# A nanobody against a DUF1844 protein

An aspartate sits on one helix of this target, with a leucine and a methionine on the turns before it and an arginine on the turn after. This meeting of charge and nonpolar surface, on a bacterial DUF1844 domain-containing protein, is where the starting nanobody is modelled to rest.

Target: MEEKLEDKELFKIMFMQLIYTLQNAAVMQLGKVMNPMTNKIEKNLEQAKGTIEMLRMLKAKTAGNLEKQEQEMLDQVVLMLQLNYADEVARDKKNAELKPEVKKEEEKK

Starting nanobody: DVQLQESGGGSVQAGGSLTLSCTASGLDVGFLNIGWYRQAPGKERELIATITGRGMAGYKDSVQGRFIITRDNTGDNTKSTVTLQMNRLKPEDTAVYYCNTFDLRTFRQTWGQGTRVTVSS

A model of the two together, with the target as the first chain:
Amino acid sequence: MEEKLEDKELFKIMFMQLIYTLQNAAVMQLGKVMNPMTNKIEKNLEQAKGTIEMLRMLKAKTAGNLEKQEQEMLDQVVLMLQLNYADEVARDKKNAELKPEVKKEEEKK
Amino acid sequence: DVQLQESGGGSVQAGGSLTLSCTASGLDVGFLNIGWYRQAPGKERELIATITGRGMAGYKDSVQGRFIITRDNTGDNTKSTVTLQMNRLKPEDTAVYYCNTFDLRTFRQTWGQGTRVTVSS
């Protein structure tokens, strides 16, 4: 094996930092934390789905090339985010069923 | 600040069933994700099942269809009891099982002490 030991450990750290960054973005997009730049909850489930799909893509493209720790981190991040995405979609659907008349004024410009 | 109490481990023959229980106590524990990890000898601790405060359950592929996680929260959200029903157990399920709470807002986690499960051939 010609790979330097230092690069192997550095890339593991960088990979896990990338996954963490995407997890933080998804958590914000799920509305779980406030955006610190605006001091607002900025829930956007379409963006959250996109971020989670990027993590799923990383899982697929790295299959067979991750150390156990990297694989377990990615697996649990994907599972946790997919579950909380589904949970937020279900909550929004229930809320829309409870407030059907709120949308009448939004039909006008 | 979250306190966890686990129970239900033990030994069982392959094909059998066990039920694990985890009671989480503390402020707003009803809103936390609560789940189960396991660690087999010589392996990394792995997340196998988790459940949201509203009861949405998710599973790792290796246990999907065999394990069922459920949750009961008190009305004031200060106590949650999470149950893992483990069916059609295999020797590969032998591990120490840990209850875990996960706060997605802060990434803080609390771990139980672990419950040993042994599945014999």

All structures and changes in binding here are computed, not measured. Numbering is sequential along each chain, with no antibody scheme. Changed residues belong to the nanobody, and the partners they touch belong to the target.

## CDR3 and the helix around Asn24

Problem 1. Phe107 in CDR3 lies against the target's Tyr20, Gln23, Asn24 and Val27. Characterise the predicted effect of changing Phe107 to Gln.

Solution. Favourable: predicted binding improves, and this becomes the running best. Gln107 keeps only Tyr20 as a packing partner but hydrogen-bonds to Asn24. An amide probably suits this partly polar patch better than a ring does.

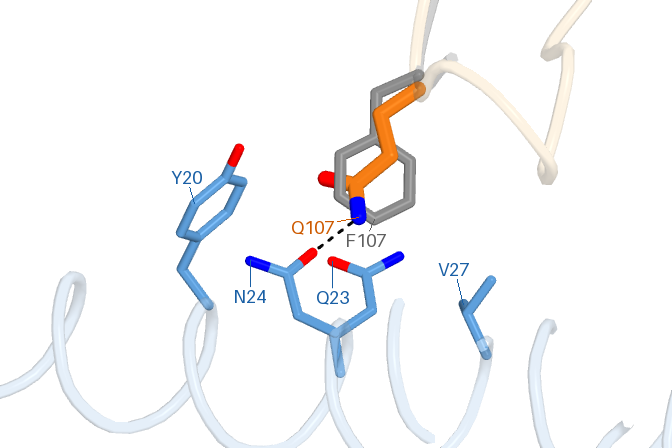
Phe107 to Gln beside Tyr20, Gln23, Asn24 and Val27, with the old side chain gray, the new one orange and target residues blue. Each close-up shows one of several predicted models, with close polar atoms joined by dashes; the text counts only contacts that most of the models share.

## The helix from Met80 to Arg91

Problem 2. In CDR2, Ile51 grazes Leu83, while Arg54 forms a salt bridge with Asp87 and lies against the like-charged Arg91. Should Ile51 to Thr with Arg54 to Tyr be considered a downgrade?

Solution. Yes, a large predicted downgrade. Tyr54 touches Asp87, Ala90, Arg91 and Lys94 and makes a backbone hydrogen bond to Asp87, but the salt bridge is gone. Thr51 has no steady contact. Lost charge pairing or weaker support for the loop could be responsible.

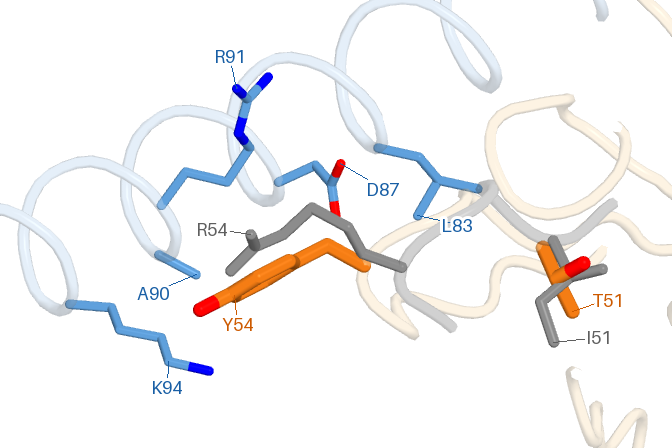
Arg54 to Tyr and Ile51 to Thr near Leu83, Asp87 and Arg91.

Problem 3. Asn33 in CDR1 touches Met80 and hydrogen-bonds to Asn84; Met56 in CDR2 covers Leu83, Ala86 and Asp87. Would Asn33 to Glu with Met56 to Arg be a gain or a loss?

Solution. A predicted gain, and both changes carry forward. Glu33 keeps the hydrogen bond but leaves Met80. Arg56 retains methionine's contacts and takes over the Asp87 salt bridge from Arg54. Its long stem and charged tip plausibly suit a nonpolar patch beside an acid, though neither change is tried alone.

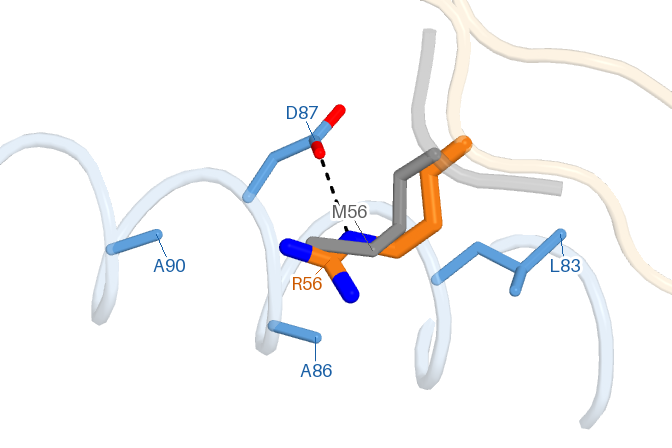
Met56 to Arg beside Leu83, Ala86 and Asp87.

Problem 4. Tyr59 brushes Leu79, Phe102 rests on Met80, and Leu104 meets Val27 and Asn84. Does the variant with Tyr59 to Ser, Phe102 to Met and Leu104 to Gln represent an improvement?

Solution. No, a severe predicted regression. Ser59 stays marginal, Met102 finds no steady partner, and Gln104 only skims Lys32 and Asn84. The loss of nonpolar packing by CDR3 is a likely contributor.

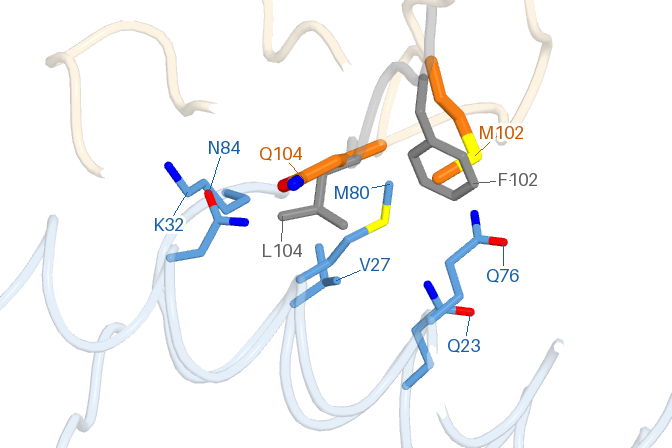
Leu104 to Gln and Phe102 to Met near Val27, Met80 and Asn84.

Problem 5. Arg54 touches Asp87 and Arg91, Arg56 holds the salt bridge, and Gly58 lies just within reach of Leu79 and Leu83. Is it neutral to change Arg54 to Thr, Arg56 to Lys and Gly58 to Phe?

Solution. No, it is predicted to be highly detrimental. No reliable binding arrangement emerges, so new contacts cannot be read. A ring replacing glycine might crowd the helix, but that is conjecture.

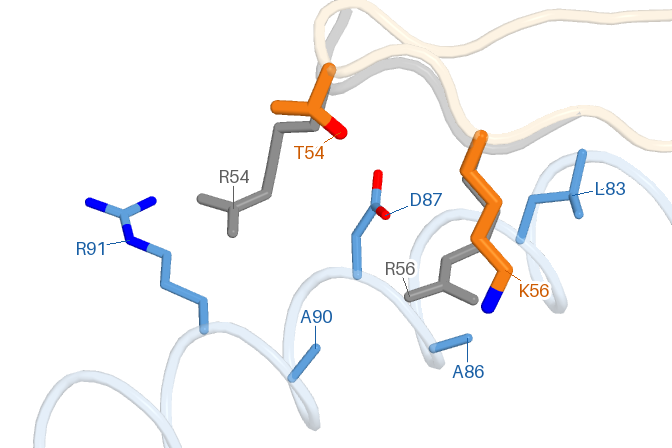
Arg56 to Lys and Arg54 to Thr, overlaid on the earlier pose near Leu83, Asp87 and Arg91.

Problem 6. Thr52 touches Leu83 and hydrogen-bonds to Asp87, the acid that Arg56 pairs with. How would Thr52 to Ala with Arg56 to Phe change the interaction?

Solution. It would greatly weaken the predicted interaction, leaving the nanobody's placement uncertain. Neither new side chain can hydrogen-bond to Asp87, which may leave that acid poorly compensated.

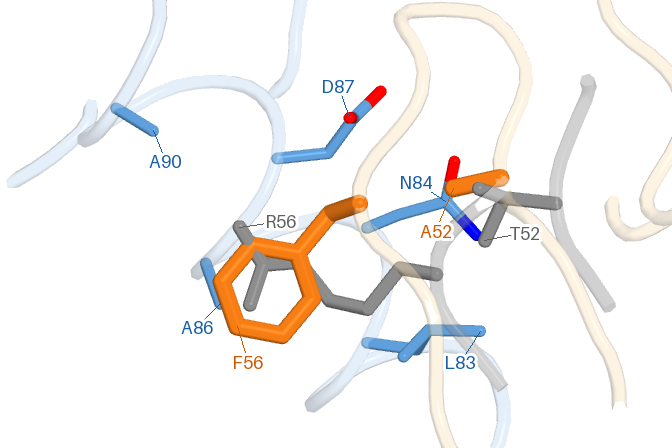
Arg56 to Phe and Thr52 to Ala near Leu83, Ala86 and Asp87.

Problem 7. Take the same two partners of Leu83 and Asp87. Characterise the effect of Thr52 to Gln with Arg56 to Ile.

Solution. Strongly unfavourable: predicted binding suffers. The nanobody settles differently, with Gln52 against Met34 and Ile56 grazing Met34 and Asn39. This suggests that the original pair helps hold CDR2 at Asp87.

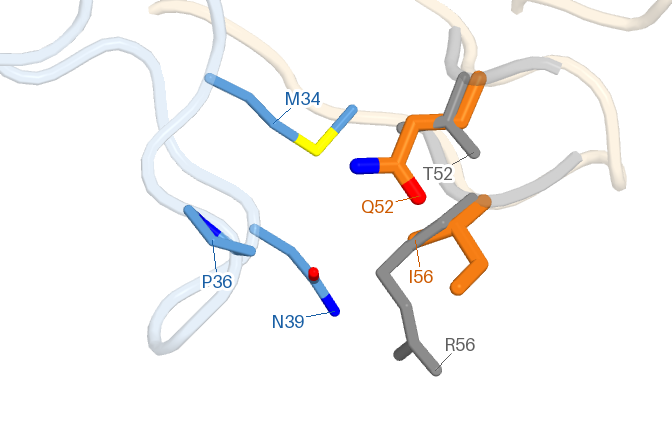
Arg56 to Ile and Thr52 to Gln near Met34, Pro36 and Asn39, with the old binder overlaid on the new pose.

Problem 8. Arg54 still lies against Asp87 and close to the positive Arg91. Should Arg54 to Gln be considered a downgrade from the running best?

Solution. No, essentially a lateral move in the prediction, and it is not kept. Gln54 touches Asp87 alone. Relief from repulsion may offset the lost contact with Arg91.

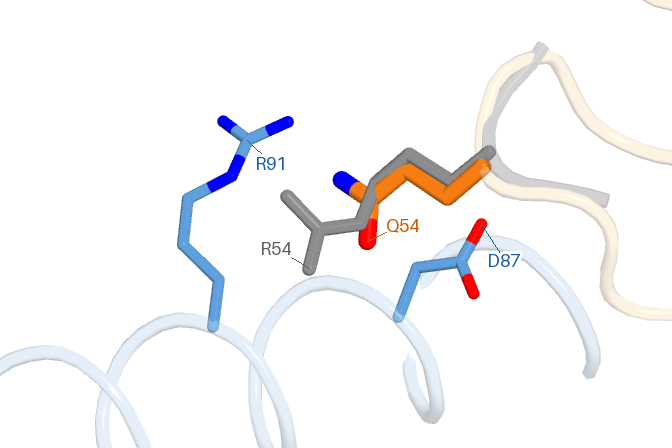
Arg54 to Gln beside Asp87 and Arg91.

Problem 9. Phe31 has no steady contact, Glu33 hydrogen-bonds to Asn84, and Arg54 meets Asp87 and Arg91. Would Phe31 to Tyr, Glu33 to Gln and Arg54 to Gln together be a gain or a loss?

Solution. A predicted gain, and all three enter the running best. Tyr31 stays clear of the target, Gln54 touches Asp87, and Gln33 keeps the Asn84 bond while regaining Met80. Since Gln54 alone is neutral, the CDR1 changes or the combination probably matter; an uncharged amide may sit more comfortably beside methionine.

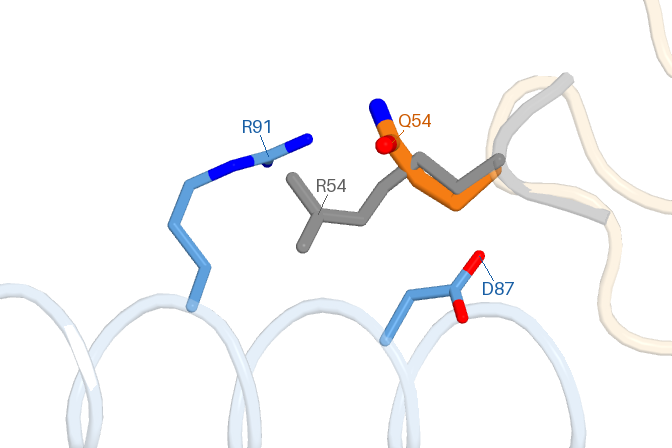
Arg54 to Gln with the target's Asp87 and Arg91.

## Around Lys32 and Asn84

Problem 10. Leu104 now touches Lys32 and Met80, Arg105 brushes Lys32 and Val33, and Gln107 hydrogen-bonds to Asn24. Does changing Leu104 to Ile, Arg105 to Asn and Gln107 to Glu represent an improvement?

Solution. No, a large predicted regression, with no dependable model of the complex. The changes alter both the shape and the charge of CDR3, and no contacts are available to separate their effects.

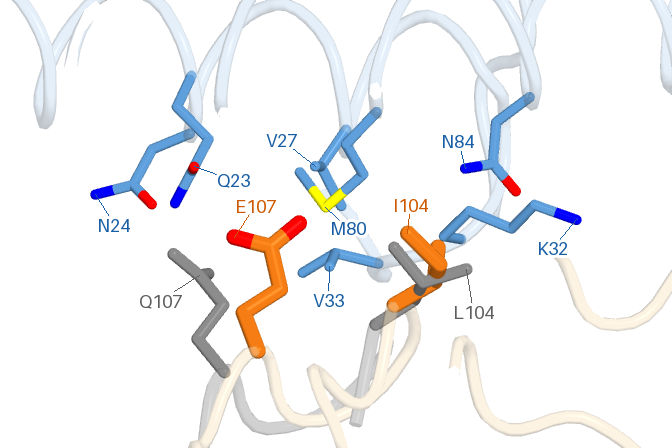
Gln107 to Glu and Leu104 to Ile, overlaid on the earlier pose near Asn24, Lys32 and Met80.

Problem 11. Gln33 lies against Met80 and hydrogen-bonds to Asn84. Is Gln33 to Arg a neutral change?

Solution. No, it is sharply detrimental to predicted binding. The nanobody shifts to another pose, where Arg33 hydrogen-bonds to the backbone of Lys32. Arginine is probably too long, or wrongly charged, for the space beside Asn84.

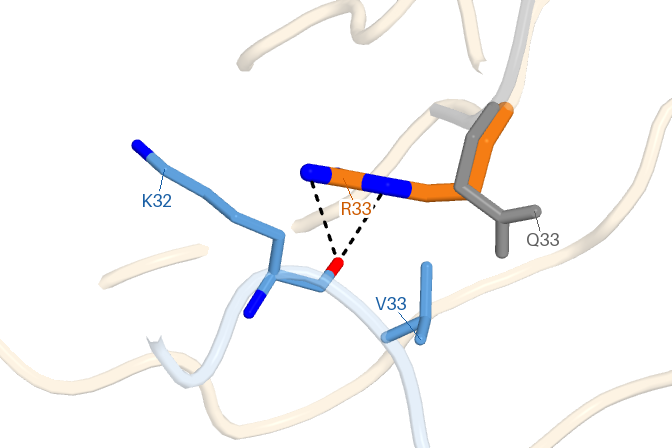
Gln33 to Arg near Lys32 and Val33, with the old binder overlaid on the new pose.

## The contacts with Asp87 and Met80

Problem 12. Arg56 covers Leu83 and Ala86 and pairs with Asp87; Phe102 rests on Met80. How would Arg56 to His with Phe102 to Tyr change the interaction?

Solution. It likely wouldn't change predicted binding, and the running best stands. His56 keeps the packing and hydrogen-bonds to Asp87. Tyr102 keeps Met80 and adds a hydrogen bond to Gln23. Each seems to preserve its predecessor's role, although opposing effects could be cancelling.

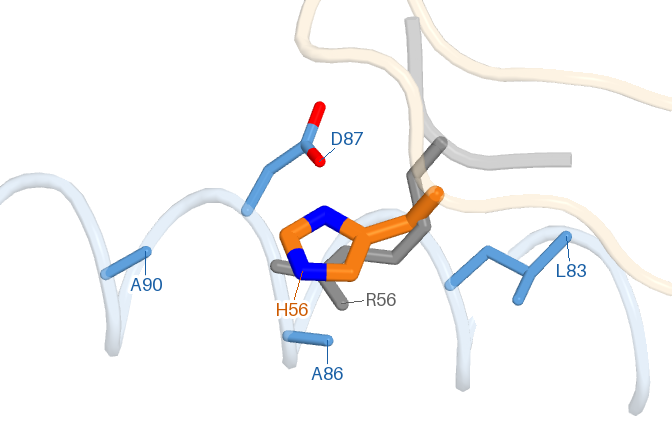
Arg56 to His beside Leu83, Ala86 and Asp87.

Problem 13. Gln54 touches Asp87, Arg56 pairs with it, and Phe102 covers Met80. Characterise the effect of Gln54 to Glu, Arg56 to Trp and Phe102 to Arg.

Solution. Very unfavourable: predicted binding suffers, even though Glu54 forms salt bridges with Arg91 and Lys94. Trp56 gives up Leu83 and the Asp87 bridge, Arg102 hardly reaches Met80, and the nanobody's Gln33, Tyr37 and Thr50 lose packing. New charge pairs at the edge apparently cannot replace the central contacts.

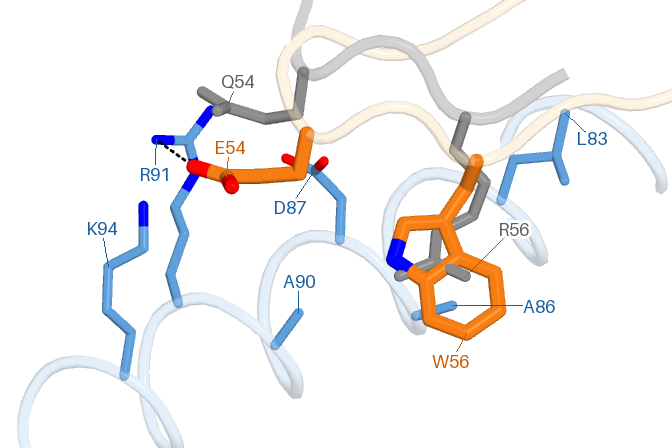
Arg56 to Trp and Gln54 to Glu near Leu83, Asp87, Arg91 and Lys94.

Problem 14. Arg56 offers its stem to Leu83 and Ala86 and its charge to Asp87. Should Arg56 to Leu, on its own, be considered a downgrade?

Solution. Yes, a predicted downgrade. Leu56 touches all three residues but cannot form the salt bridge. With no other change involved, this suggests that packing alone falls short here and that Asp87 favors a polar partner.

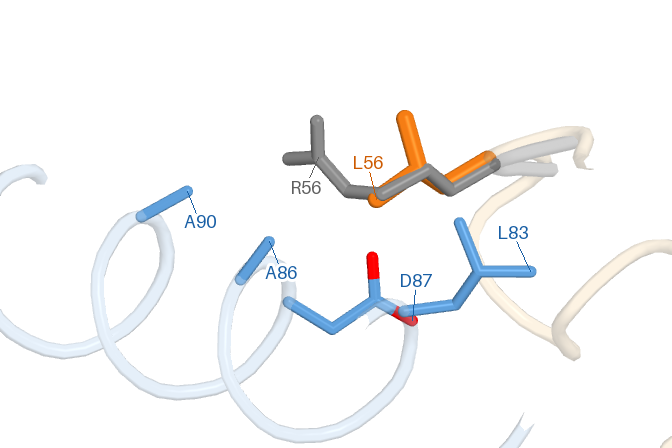
Arg56 to Leu beside Leu83, Ala86 and Asp87.

Problem 15. Arg56 pairs with Asp87, Phe102 and Leu104 share Met80, and Leu104 also meets Lys32. Would Arg56 to Lys, Phe102 to Gly and Leu104 to Lys be a gain or a loss?

Solution. A heavy predicted loss, with no trustworthy placement of the nanobody. Stripping the nonpolar cover from Met80 and bringing a positive charge toward Lys32 are both plausible causes, so Lys56 cannot be judged separately.

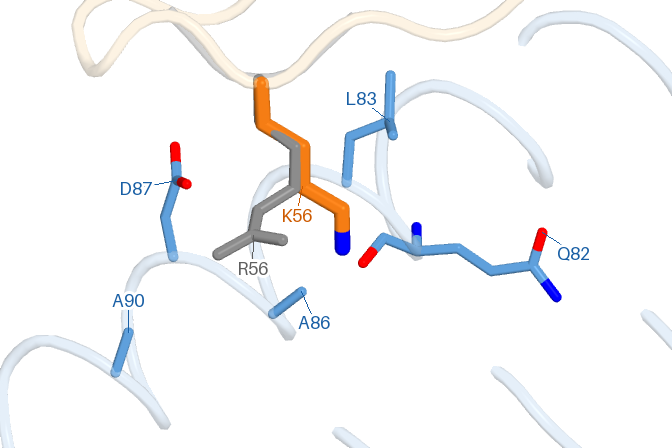
Arg56 to Lys, overlaid on the earlier pose near Leu83, Ala86 and Asp87.

Problem 16. Tyr59 makes slight contact with Leu79, and Phe102 lies on Met80. Does Tyr59 to Leu with Phe102 to Tyr represent an improvement?

Solution. No, a predicted regression. Tyr102 again touches Met80 and hydrogen-bonds to Gln23, but Leu59 has no steady contact, and framework residues Tyr37 and Leu47 lose their packing against the target's Gln76. Because Tyr102 is tolerated in design 12, suspicion falls on Leu59.

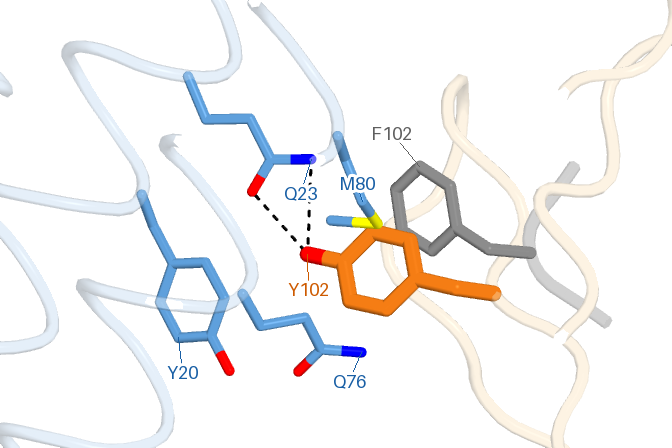
Phe102 to Tyr near Tyr20, Gln23, Gln76 and Met80.

Problem 17. Gly30 has no steady contact, Gln33 meets Met80 and Asn84, and Gln54 touches Asp87. Is it neutral to change Gly30 to Ser, Gln33 to Asp and Gln54 to Arg?

Solution. No, it is predicted to be very detrimental. Ser30 finds no partner, and Asp33 keeps Asn84 but loses Met80. Arg54 pairs with Glu88 while approaching the positive Lys32 and Arg91. As Arg and Gln are about equal at 54 in design 8, the CDR1 changes are the likelier cause.

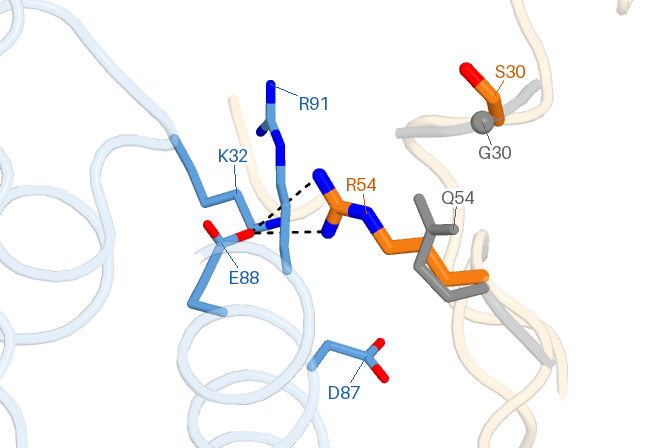
Gln54 to Arg and Gly30 to Ser near Lys32, Asp87, Glu88 and Arg91.

Problem 18. Gln54 touches Asp87, Arg56 spans Leu83, Ala86 and Asp87, and Arg105 skims Lys32 and Val33. How would Gln54 to Arg, Arg56 to Gly and Arg105 to Lys change the interaction?

Solution. It would weaken the predicted interaction greatly. Lys105 stays peripheral, Gly56 scarcely reaches the helix, and Arg54 touches Asp87 and Arg91 without restoring the salt bridge. The missing side chain at 56 probably matters most.

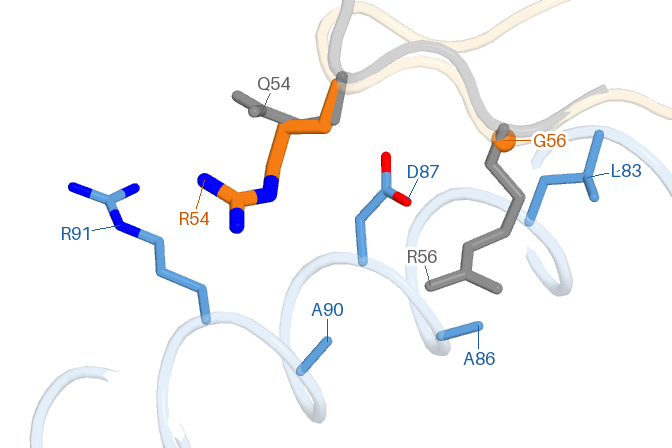
Gln54 to Arg and Arg56 to Gly near Leu83, Asp87 and Arg91.

## The outer side of CDR3

Problem 19. Arg108 makes no steady contact with the target. Characterise the effect of Arg108 to Glu.

Solution. Neutral: predicted binding is essentially unaltered, and the change is not kept. Glu108 also has no partner, which probably explains why reversing the charge matters so little.

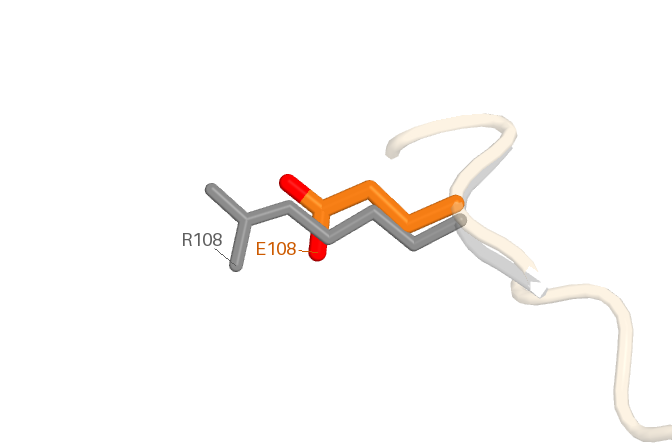
Arg108 to Glu, with no target residue close enough to draw.

## What the target wants

The best overall is design 9, carrying Tyr31, Gln33, Gln54, Arg56 and Gln107. It is predicted to bind far better than the start, with a confidently modelled interface.

Final nanobody: DVQLQESGGGSVQAGGSLTLSCTASGLDVGYLQIGWYRQAPGKERELIATITGQGRAGYKDSVQGRFIITRDNTGDNTKSTVTLQMNRLKPEDTAVYYCNTFDLRTQRQTWGQGTRVTVSS

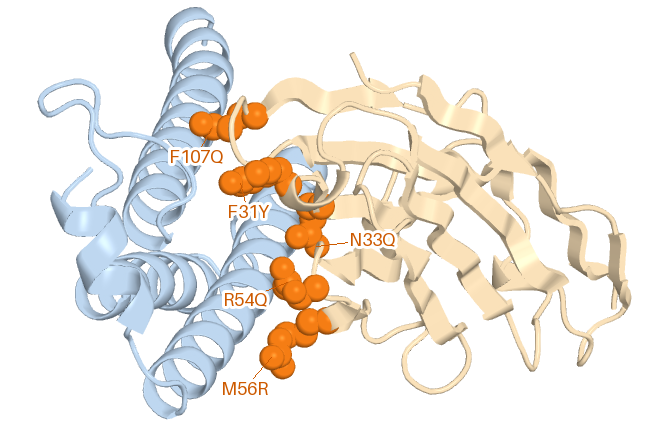
The final complex, with the target pale blue, the nanobody pale orange and side chains that differ from the start as orange spheres.

The predictions favor a nanobody that covers the target's Met80 and Leu83 while supplying polar partners for Asn84 and Asp87. Position 56 does best with packing and a polar tip together, as arginine offers and perhaps histidine, supported by the hydroxyl of Thr52. Position 33 favors an uncharged amide that reaches both Met80 and Asn84. CDR3 favors an aromatic ring at 102, leucine at 104, and glutamine at 107 to bond with Asn24. Position 54 accepts glutamine or arginine, and 108 accepts either charge.

The unchanged framework completes the modelled interface, with the nanobody's Tyr37 and Leu47 against the target's Gln76 and its Lys60 paired with the target's Glu72.

The predictions disfavor arginine at 33 and leucine at 56. Less directly, because the changes come in groups, they argue against replacing Thr52 or Tyr59, uncovering Met80, or trading central packing for salt bridges at the edge.